Mutations at the interface of a helical minibinder and a bacterial metal-binding protein

The surface that the binder covers on its target, a bacterial metal-binding protein, consists mostly of loops, with short helical stretches beside them. It presents methionines, prolines and cysteines among polar side chains and exposed backbone. The binder is a 92-residue helical protein whose first two helices lie against this surface. All structures and outcomes here are computed rather than measured, so every statement about binding is a prediction drawn from a modelled interface.

Target sequence: MPDTSSAAGPQMTVYRSTSCGCCTQWGAHIASAGFRIDDHVTEDMNDVKQEHGVSSQQASCHTADVEGFVIEGHVPASAIQRLLRERPNIRGLAVPGMPMSSPGMEVPGVEAEPFEVLAINHDGTTSVFARY

Starting binder sequence: DQYMENFMRDARRMERAMDRLMEEGNVKALVELFPKHSEALFEMLRRMYKYYLGQGEGSPDFKRFKRVEREFMRRLRKLYRRMVRFVKRALQ

Predicted starting complex, target first:
């Protein structure tokens, strides 16, 4: 009998508004990579972002937390997996806005445009964590 | 202001992507994806409204935001009208 005790992937708490359809698409991408999604619908997203240290410059449609790291926006699962492996001393990751080629925003027939995943440092500055 | 610039860039990209779907005749993707992308932009716009309102209705940033909001709504109405015509034609 194969081991049926699923090694559940890291749990991720996702904060979003009720009307955020792109969050659902991103959530599916994250879940397919093995993350367990704890979905929190709220009308106070600006408060959530403030509490998680997300500036307006970094802001996207949703904010998530995984193992104490902030995940802002449509961050690819591979970047999050690298974050959890390396555990740098940072606040978290951000993909500001909603770049068209980021997970959950794809449109068939449209050329993918590169985008950056930013590391959010504890002092609020950013640096490039990964490029896609 | 990066917050407004990010929004304007994303809105223009969404507009171009939907136009591309219409040019290619991809009715199925257009009908599926336009609501999702437009809802995402509306959500960002609502949060931007609260953010800039917190600076005061008379502030330069709030006034600039209102101009961005008006331009977005104007472009979205035009895009929506193009989409309706396109879908009607495709269903003939």
């Amino acid at each position: 009998m194969p081991d049926t005790s699923s090694a559940a992937g890291p749990q991720m708490t996702v904060y979003r508004s009720t009307s955020c359809g792109c969050c659902t698409q991103w959530g599916a991408h994250i879940a397919s990579a093995g993350f367990r999604i704890d979905d929190h619908v709220t009308e106070d997203m600006n408060d959530v972002k403030q509490e998680h240290g997300v500036s307006s410059q970094q802001a996207s449609c949703h904010t998530a937390d995984v193992e104490g790291f902030v995940i802002e926006g449509h961050v690819p699962a591979s970047a999050i997996q690298r974050l959890l492996r390396e555990r740098p001393n940072i606040r978290g990751l951000a993909v500001p806005g909603m770049p068209m080629s980021s997970p959950g925003m794809e449109v068939p027939g449209v050329e993918a445009e590169p985008f950056e995943v930013l590391a959010i440092n504890h002092d609020g500055t950013t640096s490039v964590f990964a490029r896609y | 202001d990066q917050y407004m610039e990010n929004f304007m860039r994303d809105a223009r990209r969404m507009e171009r992507a939907m136009d591309r779907l219409m040019e290619e005749g991809n009715v199925k993707a257009l009908v599926e994806l336009f609501p999702k992308h437009s809802e995402a932009l509306f959500e960002m716009l609502r949060r931007m409204y609260k953010y800039y309102l917190g600076q005061g209705e008379g502030s330069p940033d709030f006034k600039r935001f209102k101009r961005v909001e008006r331009e977005f709504m104007r472009r979205l109405r035009k895009l929506y009208r193009r989409m309706v015509r396109f879908v009607k034609r495709a269903l003939q």

Mutations always refer to the binder. Each candidate is built on the best design so far, called the current lead, and compared with it.

The first candidate carries Y3Q, near the start of helix 1, where the tyrosine rests against target S56 and A59. The mutation is expected to help, and the candidate becomes the current lead. Glutamine keeps only the contact with S56, but binder H37 now reaches target C22 and binder R46 pairs with target E43. Binder R47 trades its hydrogen bonds to the backbone of target S60 and C61 for one to N46, and binder N6 loses its bond to target Q57. With such scattered gains and losses, the contacts offer no clear explanation.

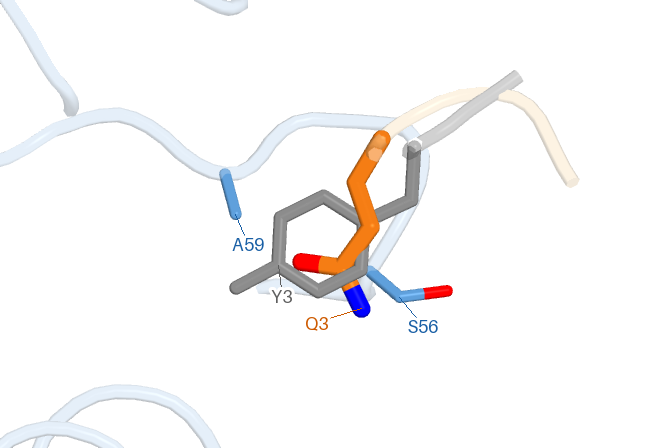
Y3Q beside target S56 and A59, with the old side chain in gray, the new one in orange and target residues in blue. Each close-up shows one of several predicted models, with close polar atoms joined by dashes; the description keeps to bonds found in a majority of the models.

E24R reverses a charge further along helix 1, where the glutamate only grazes target P108 and G109. The predicted effect is neutral, and the mutation is set aside. Arginine lies against G109 and hydrogen-bonds to its backbone, while binder K36 loses contact with target Q25. A bond at this margin of the site may be worth little.

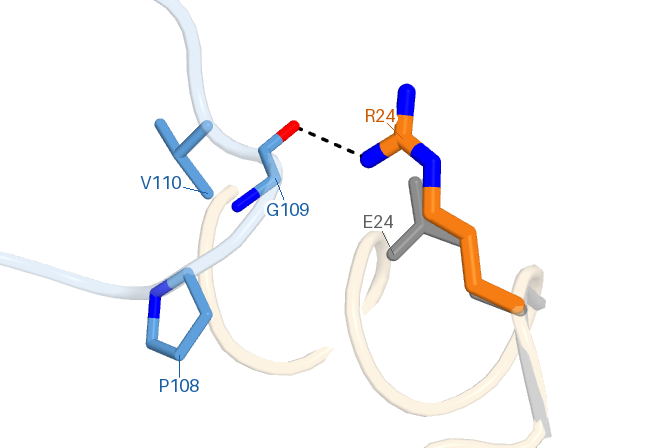
E24R with target P108, G109 and V110.

E24K/E39Q alters the same glutamate together with one in helix 2 that skims target S19 and G21. The pair is expected neither to help nor to hurt, and the current lead stands. Both new side chains remain at the fringe of the interface, which probably explains the indifference.

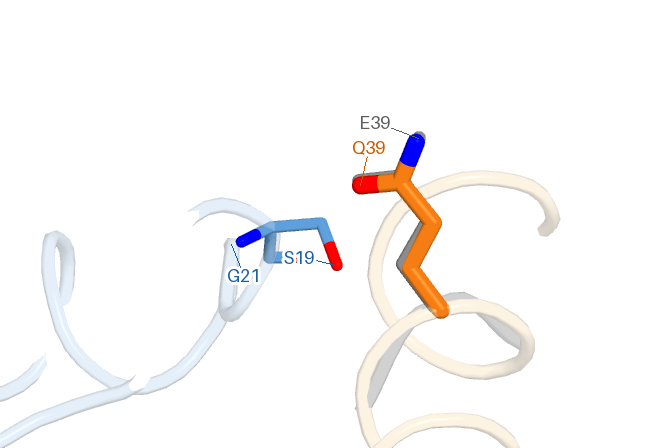
E39Q with target S19 and G21.

R47Q replaces a helix 2 arginine that lies against target M45, N46 and K49 and hydrogen-bonds to N46. The predicted effect is positive, and this candidate takes over as the current lead. Glutamine keeps the M45 contact and the bond from its own backbone to N46, and it adds a hydrogen bond to the backbone of target C61. It also removes a positive charge from beside target K49. Relief of that repulsion and the new backbone bond are both plausible contributors.

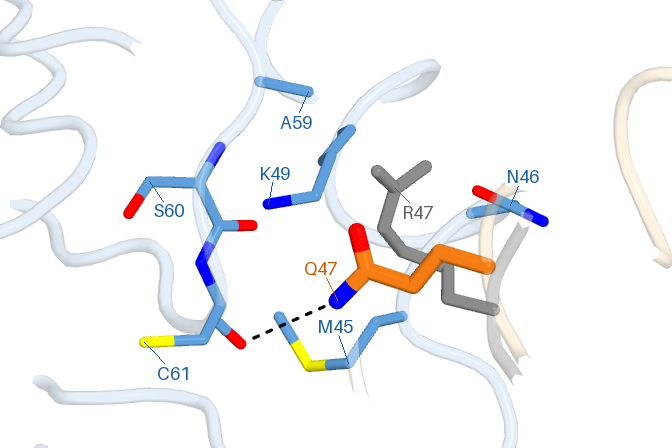
R47Q with target M45, N46, K49, A59, S60 and C61.

In helix 1, D10F replaces an aspartate that touches target M98 and hydrogen-bonds to its backbone. This is expected to hurt severely, and it is not kept. Phenylalanine still touches M98 but cannot make the hydrogen bond, and binder M44 loses its contacts with target S60 and C61. An aromatic ring might seem suited to a methionine-rich surface, but it likely leaves a backbone group unsatisfied and is bulky enough to disturb the neighbouring fit.

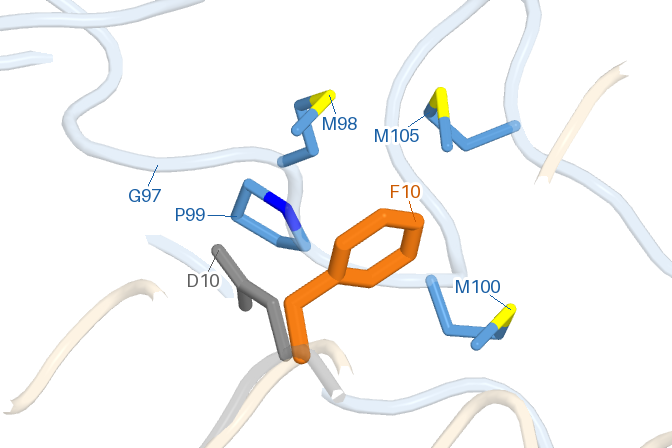
D10F with target G97, M98, P99, M100 and M105.

E32M changes a helix 2 glutamate that has no consistent contact with the target. No appreciable effect is predicted, so the current lead remains. Methionine finds no lasting partner either, leaving its added hydrophobicity apparently unused.

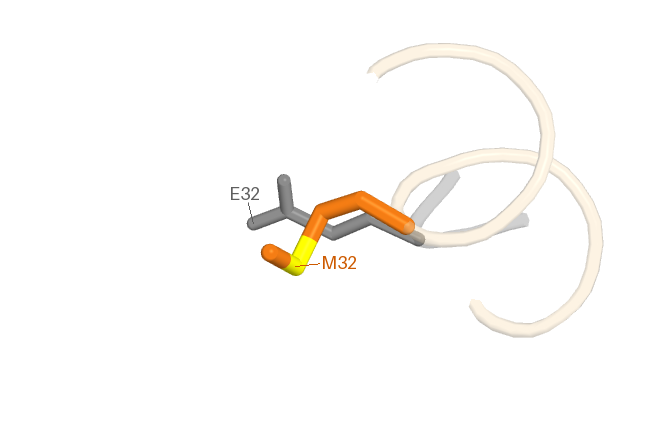
E32M, with no target residue near enough to be drawn.

R13A/L76N removes a helix 1 arginine that forms a salt bridge with target E113, along with a helix 3 leucine that makes no regular target contact. Together they are expected to help, and both are carried forward in the new current lead. Alanine only brushes target M100 and E113, but binder R16 takes over the salt bridge. Binder R9 and N6 gain hydrogen bonds to the backbone of target P96 and Q57, respectively, while some packing against target V107 and V110 is lost. Helix 1 may settle better with this arrangement, although the benefit cannot be assigned to either mutation alone.

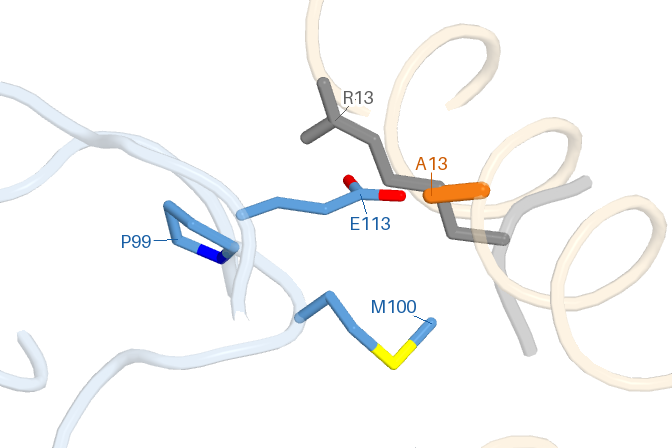
R13A with target P99, M100 and E113.

H37M concerns a helix 2 histidine that sits against target M100 and M105 and hydrogen-bonds to the M105 backbone. The predicted effect is negative, and the histidine stays. Methionine keeps the packing and extends it to target V107, but the hydrogen bond disappears, as does the one between binder N6 and target Q57. Extra nonpolar contact seems a poor exchange for a ring that can both pack and bond.

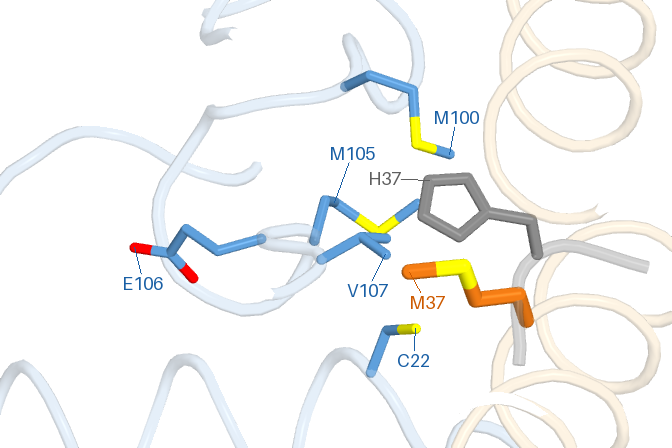
H37M with target C22, M100, M105, E106 and V107.

H37F/L41Y replaces that histidine and also a leucine one turn away that is in marginal contact with target M98. This combination is expected to hurt and is discarded. Phenylalanine meets target M100, M105 and V107, and tyrosine lies against M98, but the backbone bonds made by binder H37, N6 and R9 are all lost. The result agrees with a need for hydrogen bonding at position 37, though the tyrosine may share responsibility.

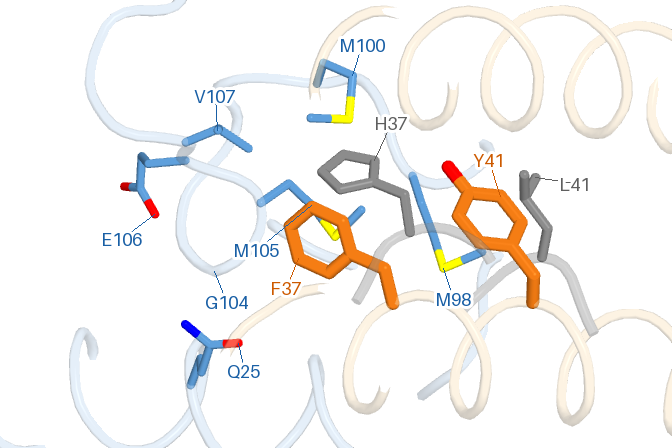
H37F and L41Y with target Q25, M98, M100, G104, M105, E106 and V107.

E32Q neutralises binder E32, which in the current lead rests on target V107. The prediction is essentially unchanged, and the mutation is not adopted. Glutamine only grazes target V107 and P108. As with methionine earlier, the position appears too peripheral to matter much.

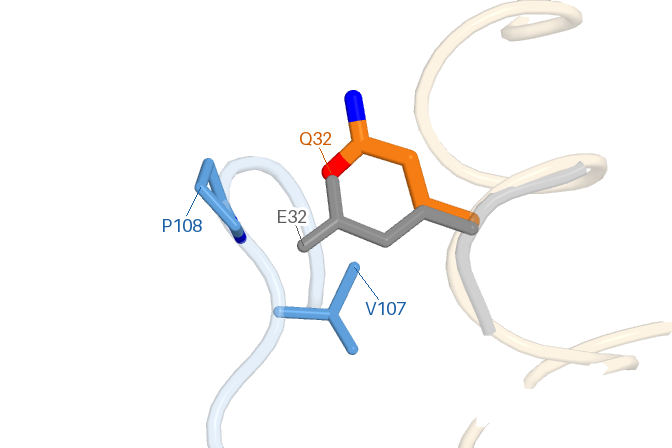
E32Q with target V107 and P108.

A40V/Y51T makes two changes in helix 2. The alanine nestles among target C22, M98 and M105, and the tyrosine lies across target N46 and S56. The predicted effect is strongly negative, so the current lead is retained. Valine keeps the alanine's partners and adds target C61, threonine hydrogen-bonds to N46 but no longer reaches S56, and binder R16 loses its salt bridge to target E113. A branched side chain may crowd the space around position 40, or the tyrosine's broad surface may be missed; this candidate cannot distinguish the two.

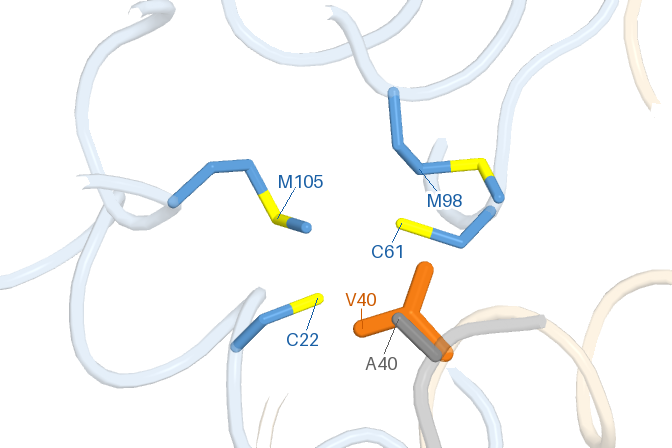
A40V with target C22, C61, M98 and M105.

K50R exchanges a helix 2 lysine that hydrogen-bonds to the backbone of target E43. It is expected to make little difference and is left out. Arginine preserves the bond and adds a salt bridge to the same glutamate. Ion pairs near the protein surface compete with water, which may be why this one brings no evident gain.

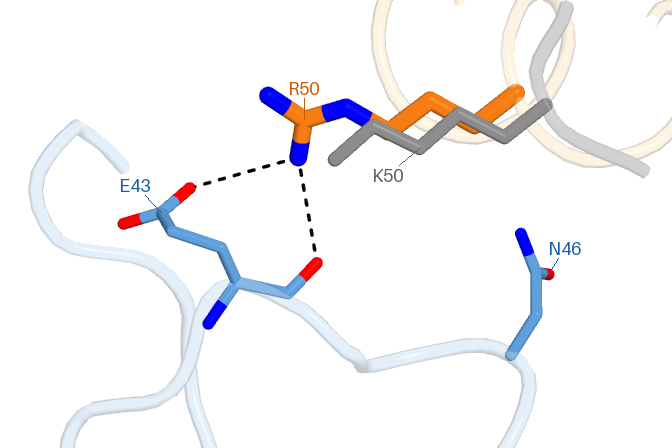
K50R with target E43 and N46.

Q3Y restores the original tyrosine in place of the glutamine touching target S56. The predicted effect is negligible, and glutamine is kept. Tyrosine regains target A59, while contacts shift around target V107 and V110 and binder K36 loses its hydrogen bond to target Q25. The earlier advantage of Y3Q thus seems to depend on the surrounding sequence, and neither residue is consistently preferred.

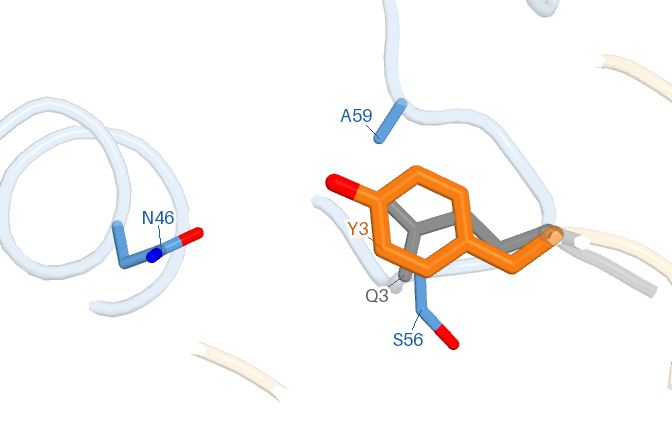
Q3Y with target N46, S56 and A59.

E43L replaces the binder's own E43, a helix 2 residue that hydrogen-bonds to target S17 and touches C20. Predicted binding stays about level, and the current lead is unchanged. Leucine gives up the hydrogen bond but lies against target C20 and C61, while binder Q47 leaves target M45 and moves its hydrogen bond from the C61 backbone to that of S60. The polar loss and nonpolar gain may roughly cancel.

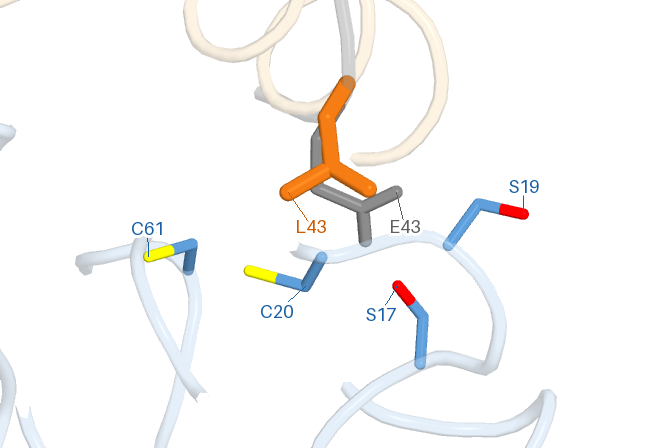
E43L with target S17, S19, C20 and C61.

Q47E puts a negative charge on the side chain that touches target M45 and C61 and bonds to the C61 backbone. The mutation is expected to hurt, and it is dropped. Glutamate retains M45 and the bond from its own backbone to target N46, but loses C61. Charge complementarity with target K49 would favor glutamate, so it cannot be the whole account of this position. Glutamine probably outperforms both charged residues because its neutral amide can donate a hydrogen bond, as a carboxylate cannot, without repelling the lysine.

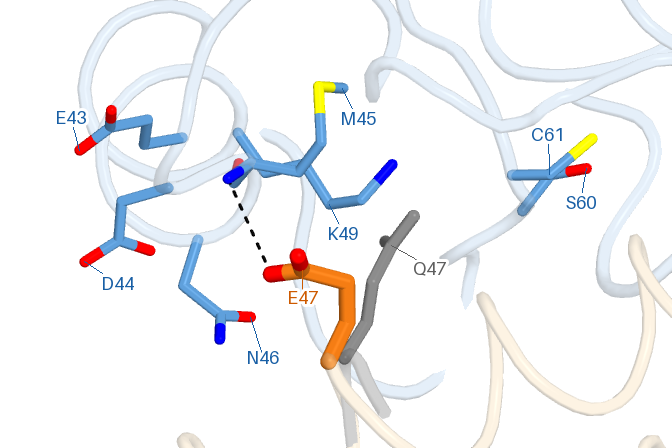
Q47E with target E43, D44, M45, N46, K49, S60 and C61.

A13D/R20E introduces acidic residues into helix 1, replacing an alanine at the edge of target M100 and E113 and an arginine paired with target E111. The predicted effect is very negative, and neither mutation is kept. The model finds no reliable placement for this binder, so its contacts cannot be described. Repulsion from the target's glutamates, together with the loss of the salt bridge, is a reasonable inference, but the share of each mutation is unknown.

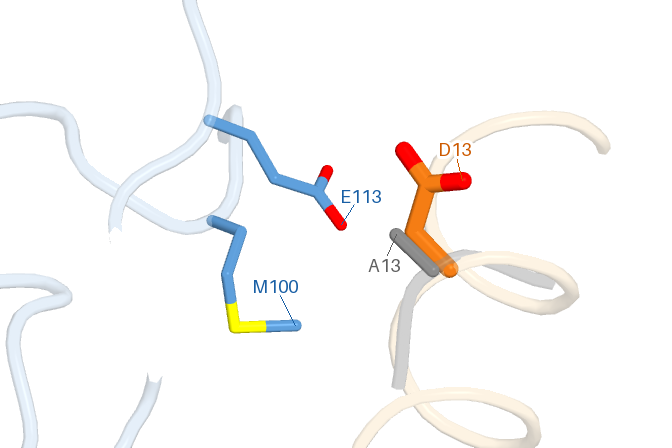
A13D, laid onto the pose of the current lead, with target M100 and E113.

The best design overall is Y3Q/R13A/R47Q/L76N. It is predicted to bind far better than the starting design, and its interface is modelled with confidence.

Final binder sequence: DQQMENFMRDARAMERAMDRLMEEGNVKALVELFPKHSEALFEMLRQMYKYYLGQGEGSPDFKRFKRVEREFMRRNRKLYRRMVRFVKRALQ

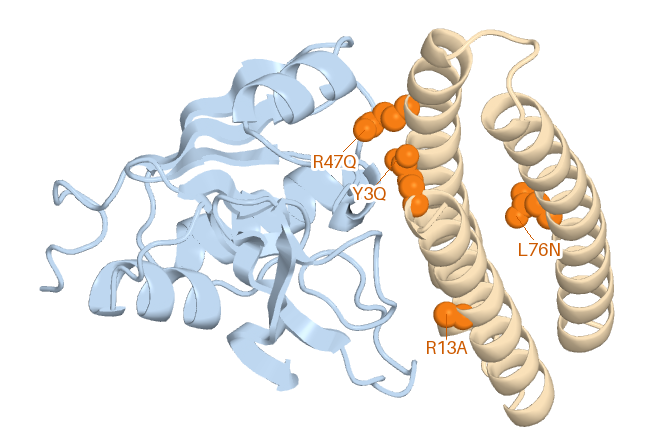
The final complex, with the target in pale blue, the binder in pale orange and the side chains that differ from the start as orange spheres.

Taken together, the predictions favor a binder that covers the target's methionines while hydrogen-bonding to the loop backbone around them. Binder D10, bonded to target M98, and H37, bonded to target M105, appear to carry the interface in this way, and the hydrophobic replacements tried there are unfavorable even though they maintain or extend packing. At binder position 47, facing target M45 and C61, a neutral amide is preferred to either charge. Binder M44 supplies nonpolar contact with target S60, C61 and M98, although it is never varied. A small residue at binder position 40 and an aromatic one at 51 are the prudent choices, with the caveat that they are only tested together.

Opposite target E111 and E113, the predictions favor basic residues, supplied by binder R20 and R16, and caution against making positions 13 and 20 both acidic. Binder positions 24, 32, 39, 43 and 50 tolerate the substitutions tried, and position 3 accepts glutamine or tyrosine in the final design. Added bonds at the rim bring little predicted benefit, and the main thing to avoid is trading a central backbone hydrogen bond for hydrophobic bulk.